The starting design is a 117-residue nanobody that sits against two helices and the neighboring loops of the hydrogenase 3 maturation endopeptidase HyCI from a Thermoprotei archaeon. All structures and effects on binding described here are computed predictions, not measurements.

Target sequence: MTSSARRDGERKLEELVARVSQRGGRVLILCIGNPLRGDDAFGYLVYRRLKEMGVSTVIYAGSTPENVMGLIARARPSLLIVVDALMGGRSGELVIASLPEVKSPLPLTTHSLPLDVLVRLAGLRPSQVVVLGAYASRLEFGAKPSDEIVGAAEEAALLLLRALSTCRA

Starting design: QVQLVESGGGLVQAGDSLRLSCAASGRYPSVARLGWFRQAPGKERERVASIARLVDDTDYADSVKGRFTISRDNAKRTLYLQMNTLKPEDTAVYYCAARTYDFENYWGQGTQVTVSS

The predicted pose of the binder on its target:
Amino acid sequence: MTSSARRDGERKLEELVARVSQRGGRVLILCIGNPLRGDDAFGYLVYRRLKEMGVSTVIYAGSTPENVMGLIARARPSLLIVVDALMGGRSGELVIASLPEVKSPLPLTTHSLPLDVLVRLAGLRPSQVVVLGAYASRLEFGAKPSDEIVGAAEEAALLLLRALSTCRA
Amino acid sequence: QVQLVESGGGLVQAGDSLRLSCAASGRYPSVARLGWFRQAPGKERERVASIARLVDDTDYADSVKGRFTISRDNAKRTLYLQMNTLKPEDTAVYYCAARTYDFENYWGQGTQVTVSS
């Protein structure tokens, strides 16, 4: 069930995208994950769906997001939306959170570097970063993504599409 | 690159209806939102209506609500504006616009709509 907290996150994301656009800034989406490791496919599935829908402002980093930090730094986004599987919650549940609101670490991504390190490598402040994540439960190599993660990826892609289509820009 | 060409403008009487069309070409899949703007002599260009390309999300200026309807046909890559109950105050050059997911804007050349009293 979609909660009112999730709807609040969606509205805040739309407002943030609109503000960035009004200031002439750039929004960039970074998708992370290994499609051969079960639910770690989340970022790949979102990436594929966005590309199918014609969104051009999305980068897929596979399992090595550090390799694209230079590209992100050169793009100089005003807002980076990081799409990645998360650990430590209910499988398939979507989370929308800004990075500075987390005093305790967010459950780490399924990858080697913490997100706050990655954003500093890209030359960004945490206030420029929003995480759109889904909690993963199945991560074995060769496993198919769970039905929950496939559904979460479709929902995340539509959410991002709505934010980027905002009339408030 | 997105190219936009308007048609359907003309001279009509107050109370009449008119339908504007806008043909889009080029990288249409990059378009996030389409819209109609107008500029009357001596005034700033104003938004009339807009619609998202892939979802049914519309927005209208207060001055046209209930009289104008925006729509699009993605298969034909065409945007429409149905203008009913036209008033002399609707007289303007009407522009088709497209905004991409990268927040770039593209404009047509405009079509004149003149509403006589």

Numbering is sequential along each chain and follows no antibody scheme. In the binder's CDR3, Tyr101 rests on target Val55, Leu161 and Leu164, and Phe103 on target Val17, Ser21, Leu164 and Ala169. Between them, Asp102 hydrogen-bonds to target Ser56 and touches Thr57. Binder Arg99 and Arg33 hydrogen-bond to the backbone near the target's C-terminus, while in CDR2, Leu54 meets target Leu161 and Asp59 meets target Cys167. All mutations are in the binder.

## Variant 1: Tyr101→Ile

The predicted effect of Tyr101→Ile on binding is strongly detrimental. The tyrosine spreads its ring over target Val55, Leu161 and Leu164, whereas the isoleucine variant cannot be placed reliably. Isoleucine is hydrophobic but short and branched, which suggests that this patch needs reach and shape as well as nonpolar surface.

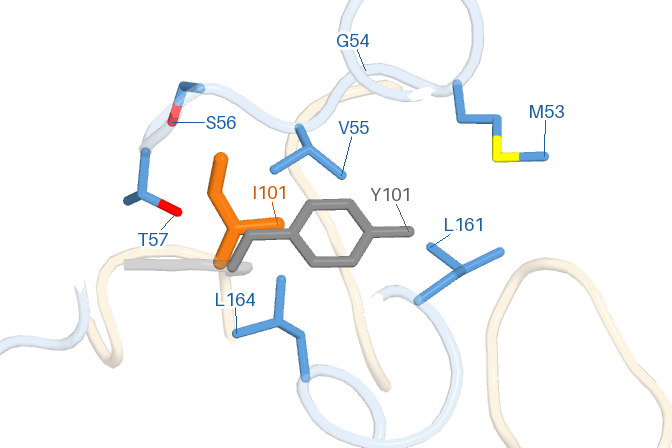
Tyr101→Ile laid onto the earlier pose, with the old side chain gray, the new one orange, and target residues including Val55, Leu161 and Leu164 blue. The close-ups each come from a single predicted structure, whose polar contacts are dashed; some don't hold up in repeat predictions, and the text doesn't count them.

## Variant 2: Tyr101→Ser

Binding is evaluated for Tyr101→Ser, which is predicted to hurt it severely. No dependable pose emerges. Serine retains a hydroxyl but probably leaves uncovered the target valine and leucines that the ring shields.

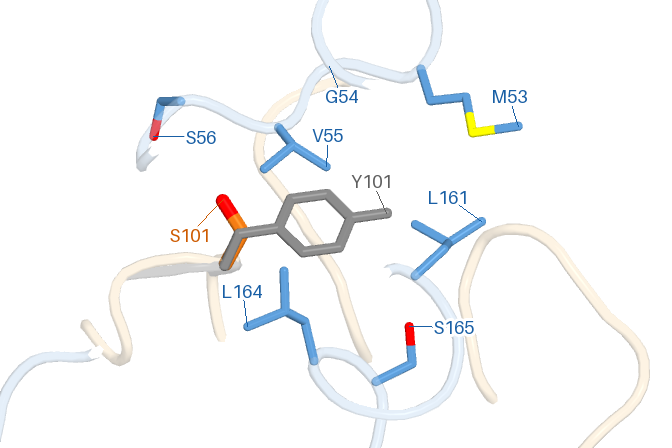
Tyr101→Ser laid onto the earlier pose, near target Val55, Leu161 and Leu164.

## Variant 3: Pro29→Leu and Tyr101→Leu

For Pro29→Leu with Tyr101→Leu, predicted binding points steeply downward. Pro29, in CDR1, only grazes target Met53 and Gly54, while Tyr101 covers the hydrophobic patch, and with both replaced the binder's position is uncertain. Loss of the ring is the likelier cause, although the mutations are not separated here.

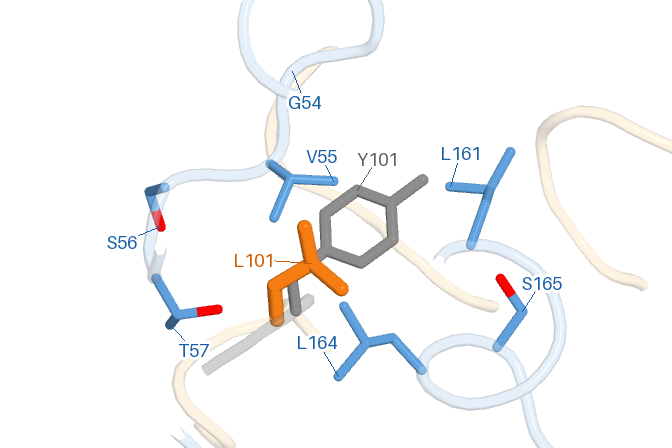
Tyr101→Leu laid onto the earlier pose, near target Val55, Leu161 and Leu164.

## Variant 4: Phe103→His

As a result of Phe103→His, predicted affinity is lost. Phenylalanine lies against target Val17, Ser21, Leu164 and Ala169, and the variant has no well-defined placement. A smaller, more polar ring plausibly suits this mostly nonpolar surface less well. The starting design remains the running best.

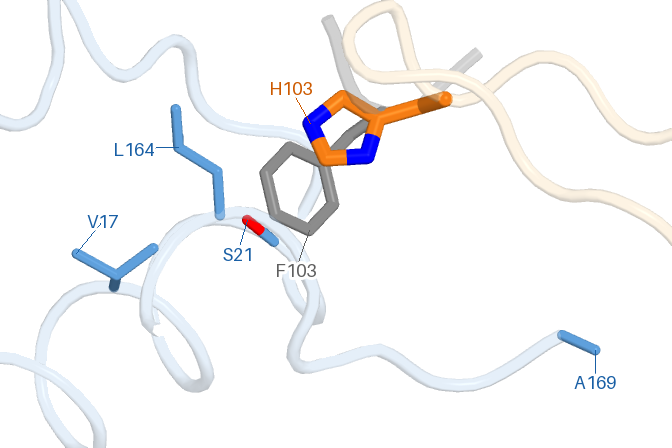
Phe103→His with target Val17, Ser21, Leu164 and Ala169.

## Variant 5: Asn105→Arg

Consider Asn105→Arg, which greatly helps predicted binding. The asparagine, in CDR3, has no consistent contact with the target, but the longer arginine hydrogen-bonds to the backbone of target Ala169, the last residue of the chain.

Other contacts shift too. Binder Asp59 forms a salt bridge with target Arg168, binder Arg47 lies against that same arginine, and binder Asp57 meets target Thr166. In exchange, binder Arg33 and Asp59 leave target Cys167, and binder Arg99 loses its bond to the backbone of target Thr166. The gain may come from this broader rearrangement as well as from the new hydrogen bond. The variant becomes the running best.

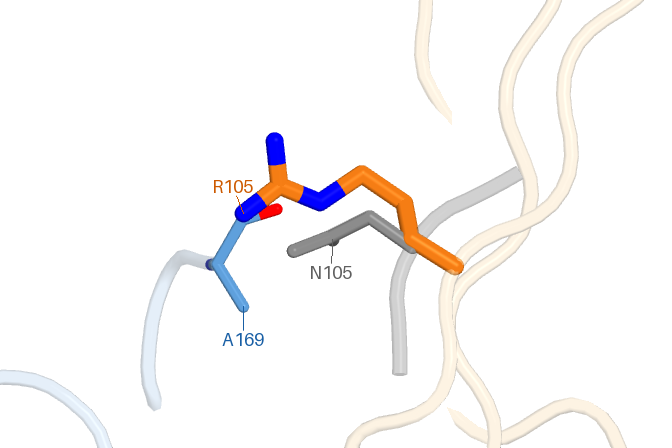
Asn105→Arg with target Ala169.

## Variant 6: Asp56→Ser and Arg99→Leu

The modelled effect of Asp56→Ser with Arg99→Leu is highly unfavorable. In the running best, Asp56 only brushes target Arg162, while Arg99 hydrogen-bonds to the backbone of target Leu164 and Cys167. The variant yields no trustworthy pose. A leucine side chain cannot donate those bonds, which is a plausible cause, though Asp56→Ser may contribute.

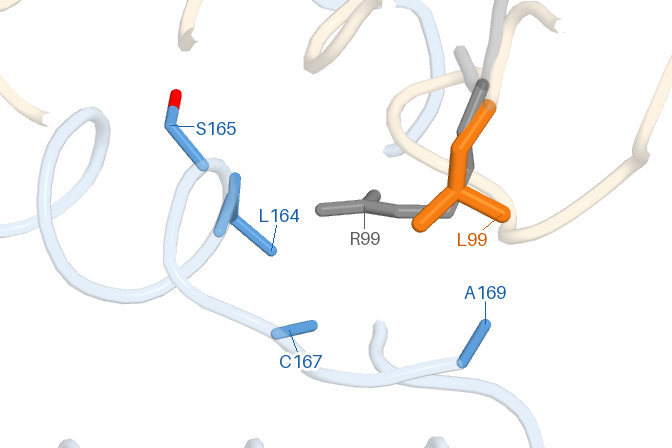
Arg99→Leu with target Leu164, Ser165, Cys167 and Ala169.

## Variant 7: Val55→Ile

When Val55→Ile is evaluated, predicted binding suffers badly. The binder's Val55, in CDR2, touches target Leu161 and Arg162, while isoleucine touches Arg162 and Ser165. Binder Arg105 gains packing against target Ala169, but binder Arg53 loses its hydrogen bond to the backbone of target Met53, and Tyr101 loses contact with target Gly54. The added carbon may nudge the binder away from that target loop.

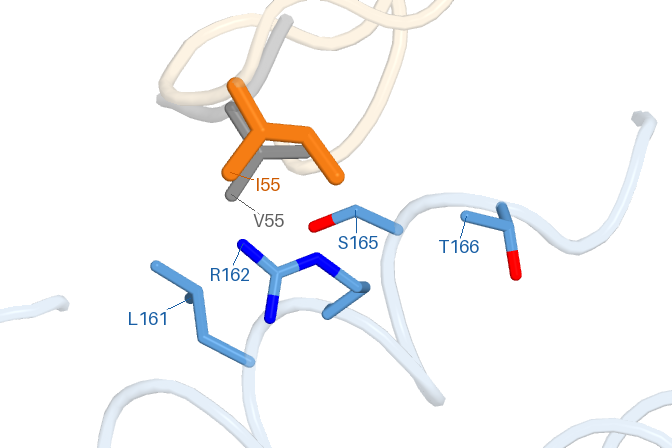
Binder Val55→Ile with target Leu161, Arg162, Ser165 and Thr166.

## Variant 8: Pro29→Ser

With Pro29→Ser, the direction of predicted binding is downward. Both residues make only glancing contact with target Met53 and Gly54, so the contacts do not explain the result. Proline's restricted backbone may help to hold CDR1 in shape.

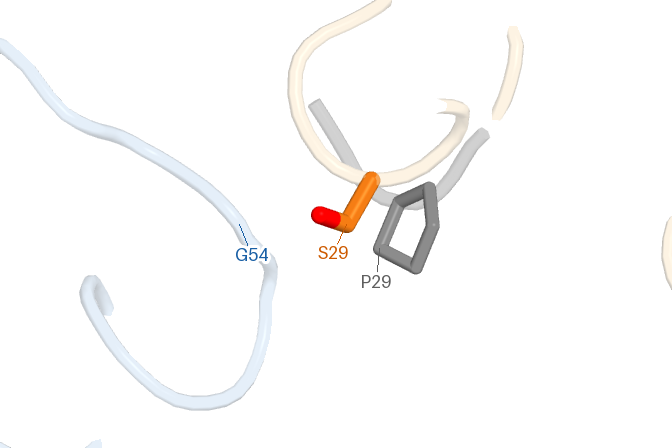
Pro29→Ser with target Gly54.

## Variant 9: Tyr101→Ser

Through Tyr101→Ser, now made alongside Arg105, much predicted affinity is lost. Here the tyrosine covers target Gly54 as well as Val55, Leu161 and Leu164, and with serine the pose is again unresolved. The added contacts at the target's tail apparently cannot substitute for the ring.

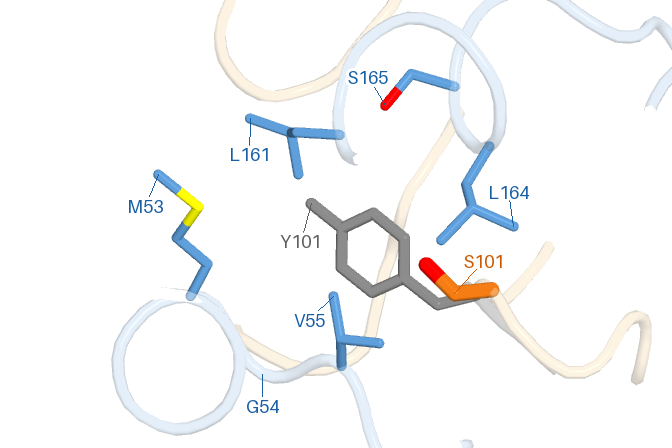
Tyr101→Ser laid onto the earlier pose, near target Gly54, Val55, Leu161 and Leu164.

## Variant 10: Arg99→Met and Asp102→Thr

Take Arg99→Met with Asp102→Thr, a pair that sharply weakens predicted binding. Beforehand, Arg99 bonds to the backbone of target Leu164 and Cys167, and Asp102 leans on target Thr57. Afterward, no reliable arrangement is found. Methionine offers length without arginine's hydrogen-bond donors, but the loss cannot be assigned to either mutation alone.

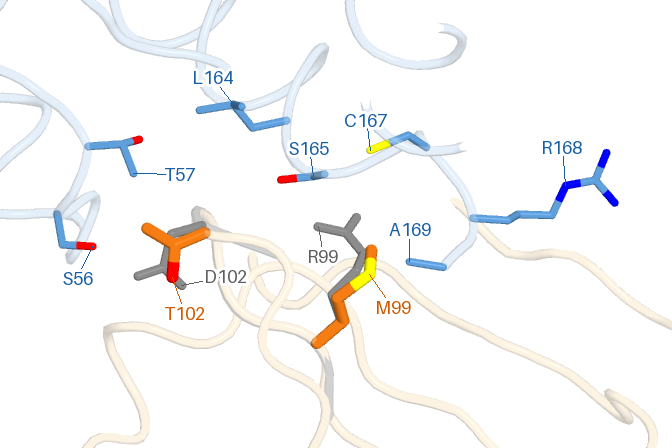
Arg99→Met and Asp102→Thr laid onto the earlier pose, near target Ser56, Thr57, Leu164 and Cys167.

## Variant 11: Asp57→Pro

The effect of Asp57→Pro on computed binding is very harmful. Aspartate rests against target Thr166, whereas proline makes no lasting contact, and new packing of binder Arg105 against target Ala169 does not compensate. Proline also removes a backbone NH and may distort CDR2. The running best still carries only Asn105→Arg.

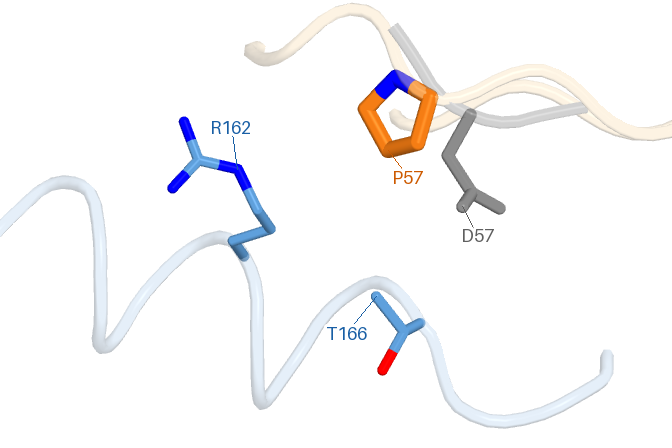
Asp57→Pro with target Arg162 and Thr166.

## Variant 12: Val55→Ile and Asp102→Glu

Binding is evaluated for Val55→Ile with Asp102→Glu, which together are predicted to help. Isoleucine keeps valine's contacts with target Leu161 and Arg162 and adds Ser165. Glutamate stays against target Thr57 and hydrogen-bonds to Ser56, a bond that aspartate makes in the starting design but lacks once Arg105 is present.

Val55→Ile alone fares far worse on the same background, so Glu102 accounts for the reversal, perhaps because its extra reach lets both loops settle together. Whether isoleucine adds anything beside glutamate is untested. Both mutations enter the running best.

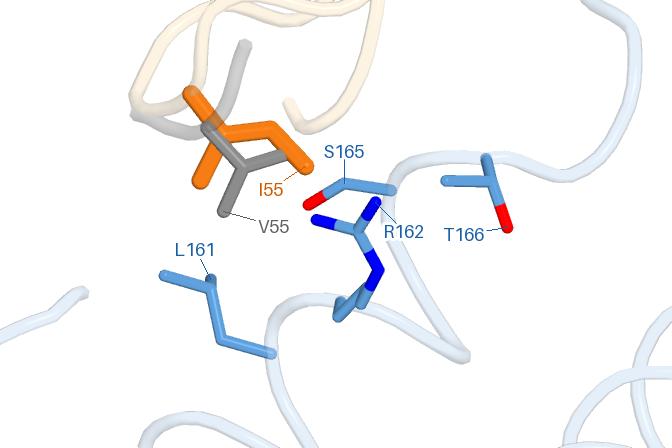
Binder Val55→Ile with target Leu161, Arg162, Ser165 and Thr166.

## Variant 13: Arg105→Lys

For Arg105→Lys, predicted binding moves upward. Arginine lies against target Ala169 and hydrogen-bonds to its backbone, while lysine scarcely reaches it, so the local contacts do not explain the gain. Elsewhere, a close approach between binder Arg47 and target Arg168 disappears, and relief of that repulsion between positive charges may outweigh the lost bond. Lys105 is carried forward.

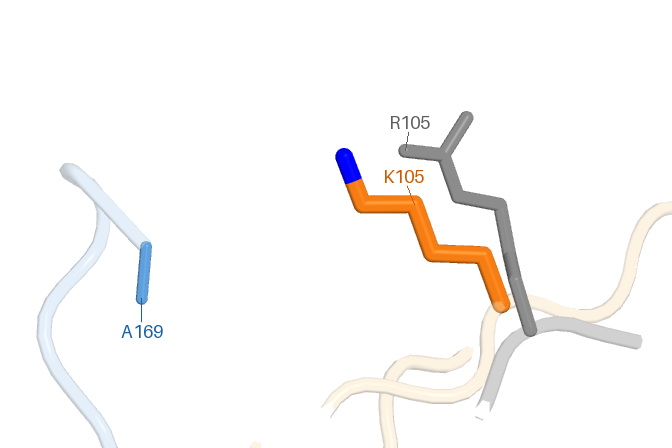
Arg105→Lys with target Ala169.

## Variant 14: Phe103→Gln

As a result of Phe103→Gln, expected affinity falls steeply. The phenyl ring now sits on target Val17, Ser21 and Val27, and the glutamine variant has no convincing pose. As with histidine, a polar group seems a poor match for a surface rich in valine.

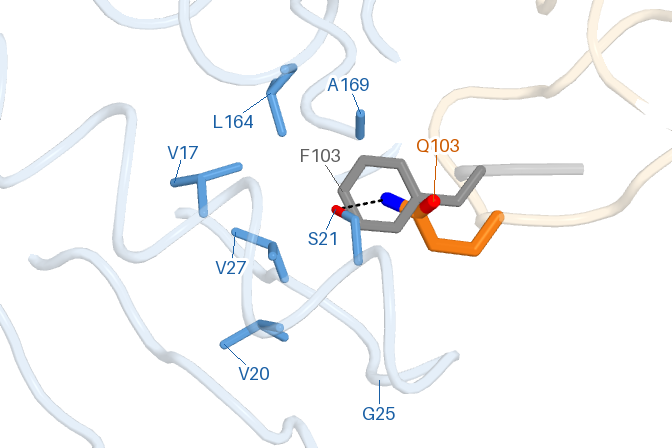
Phe103→Gln with target residues including Val17, Val20, Ser21 and Val27.

## Variant 15: Arg33→Val

Consider Arg33→Val, which greatly hurts predicted binding. From CDR1, arginine hydrogen-bonds to the backbone of target Ser165 and lies against Cys167. With valine, the binder's placement becomes doubtful, probably because the side chain has neither the reach nor the donors to hold this segment.

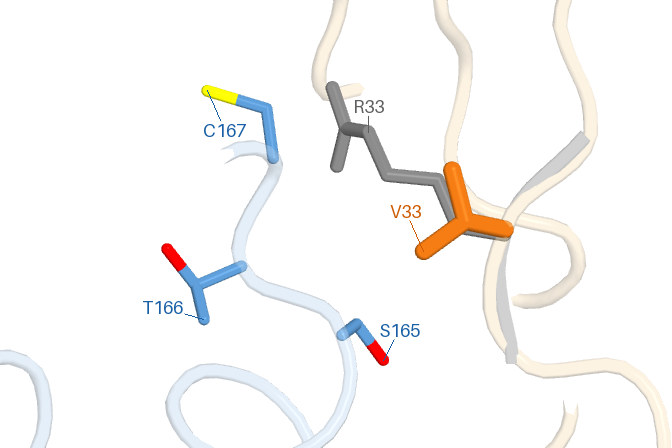
Arg33→Val laid onto the earlier pose, near target Ser165, Thr166 and Cys167.

## Variant 16: Tyr101→Arg

The predicted effect of Tyr101→Arg is severely detrimental. Tyrosine now hydrogen-bonds to the backbone of target Met53 while covering Gly54, Val55, Leu161 and Leu164. Arginine gives no reliable pose, which suggests that length cannot replace the ring when it brings a charge onto a nonpolar patch. The running best is unchanged.

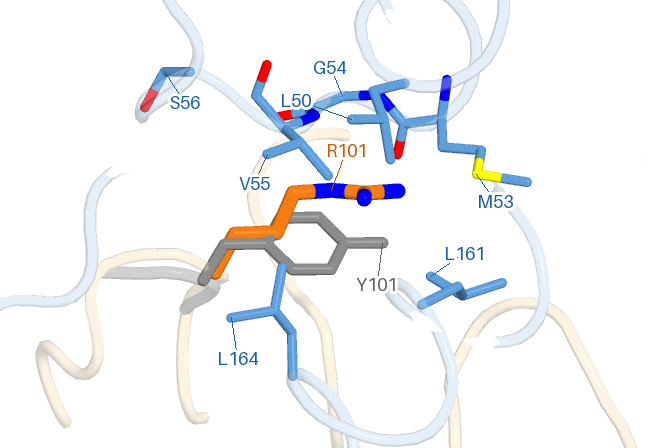
Tyr101→Arg laid onto the earlier pose, near target Met53, Gly54, Val55, Leu161 and Leu164.

## What the target asks of a binder

The best design overall is variant 13, which carries Val55→Ile, Asp102→Glu and Asn105→Lys relative to the start. It is predicted to bind far better than the starting design, and its interface is modelled with confidence.

Final design: QVQLVESGGGLVQAGDSLRLSCAASGRYPSVARLGWFRQAPGKERERVASIARLIDDTDYADSVKGRFTISRDNAKRTLYLQMNTLKPEDTAVYYCAARTYEFEKYWGQGTQVTVSS

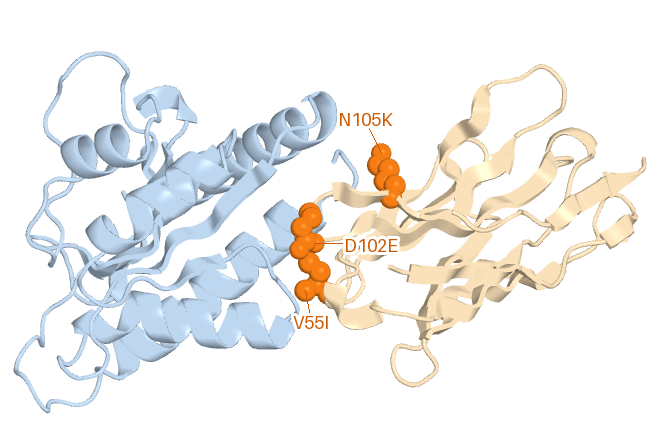
The final complex, with the target pale blue, the binder pale orange, and the changed side chains Ile55, Glu102 and Lys105 as orange spheres.

The predictions favor aromatic anchors in CDR3: Tyr101 over target Val55, Leu161 and Leu164, and Phe103 against target Val17, Ser21 and Val27. They also favor long hydrogen-bond donors, Arg33 and Arg99, along the backbone of the target's tail, although Arg99 is only ever replaced together with another residue. In support, binder Arg53 bonds to the backbone of target Met53, binder Leu54 covers target Met53 and Leu161, and binder Asp59 meets target Cys167.

The predicted gains lie around this core. Binder position 105 favors a long, positively charged side chain, with lysine ahead of arginine where they are compared. Glu102 reaches target Ser56, and binder Ile55 is favored only in its company. The predictions argue against aliphatic, small or charged replacements for Tyr101, polar replacements for Phe103, nonpolar replacements for Arg33 and probably Arg99, serine at binder position 29 and proline at 57. More tentatively, they favor keeping the binder's positive charges clear of target Arg168.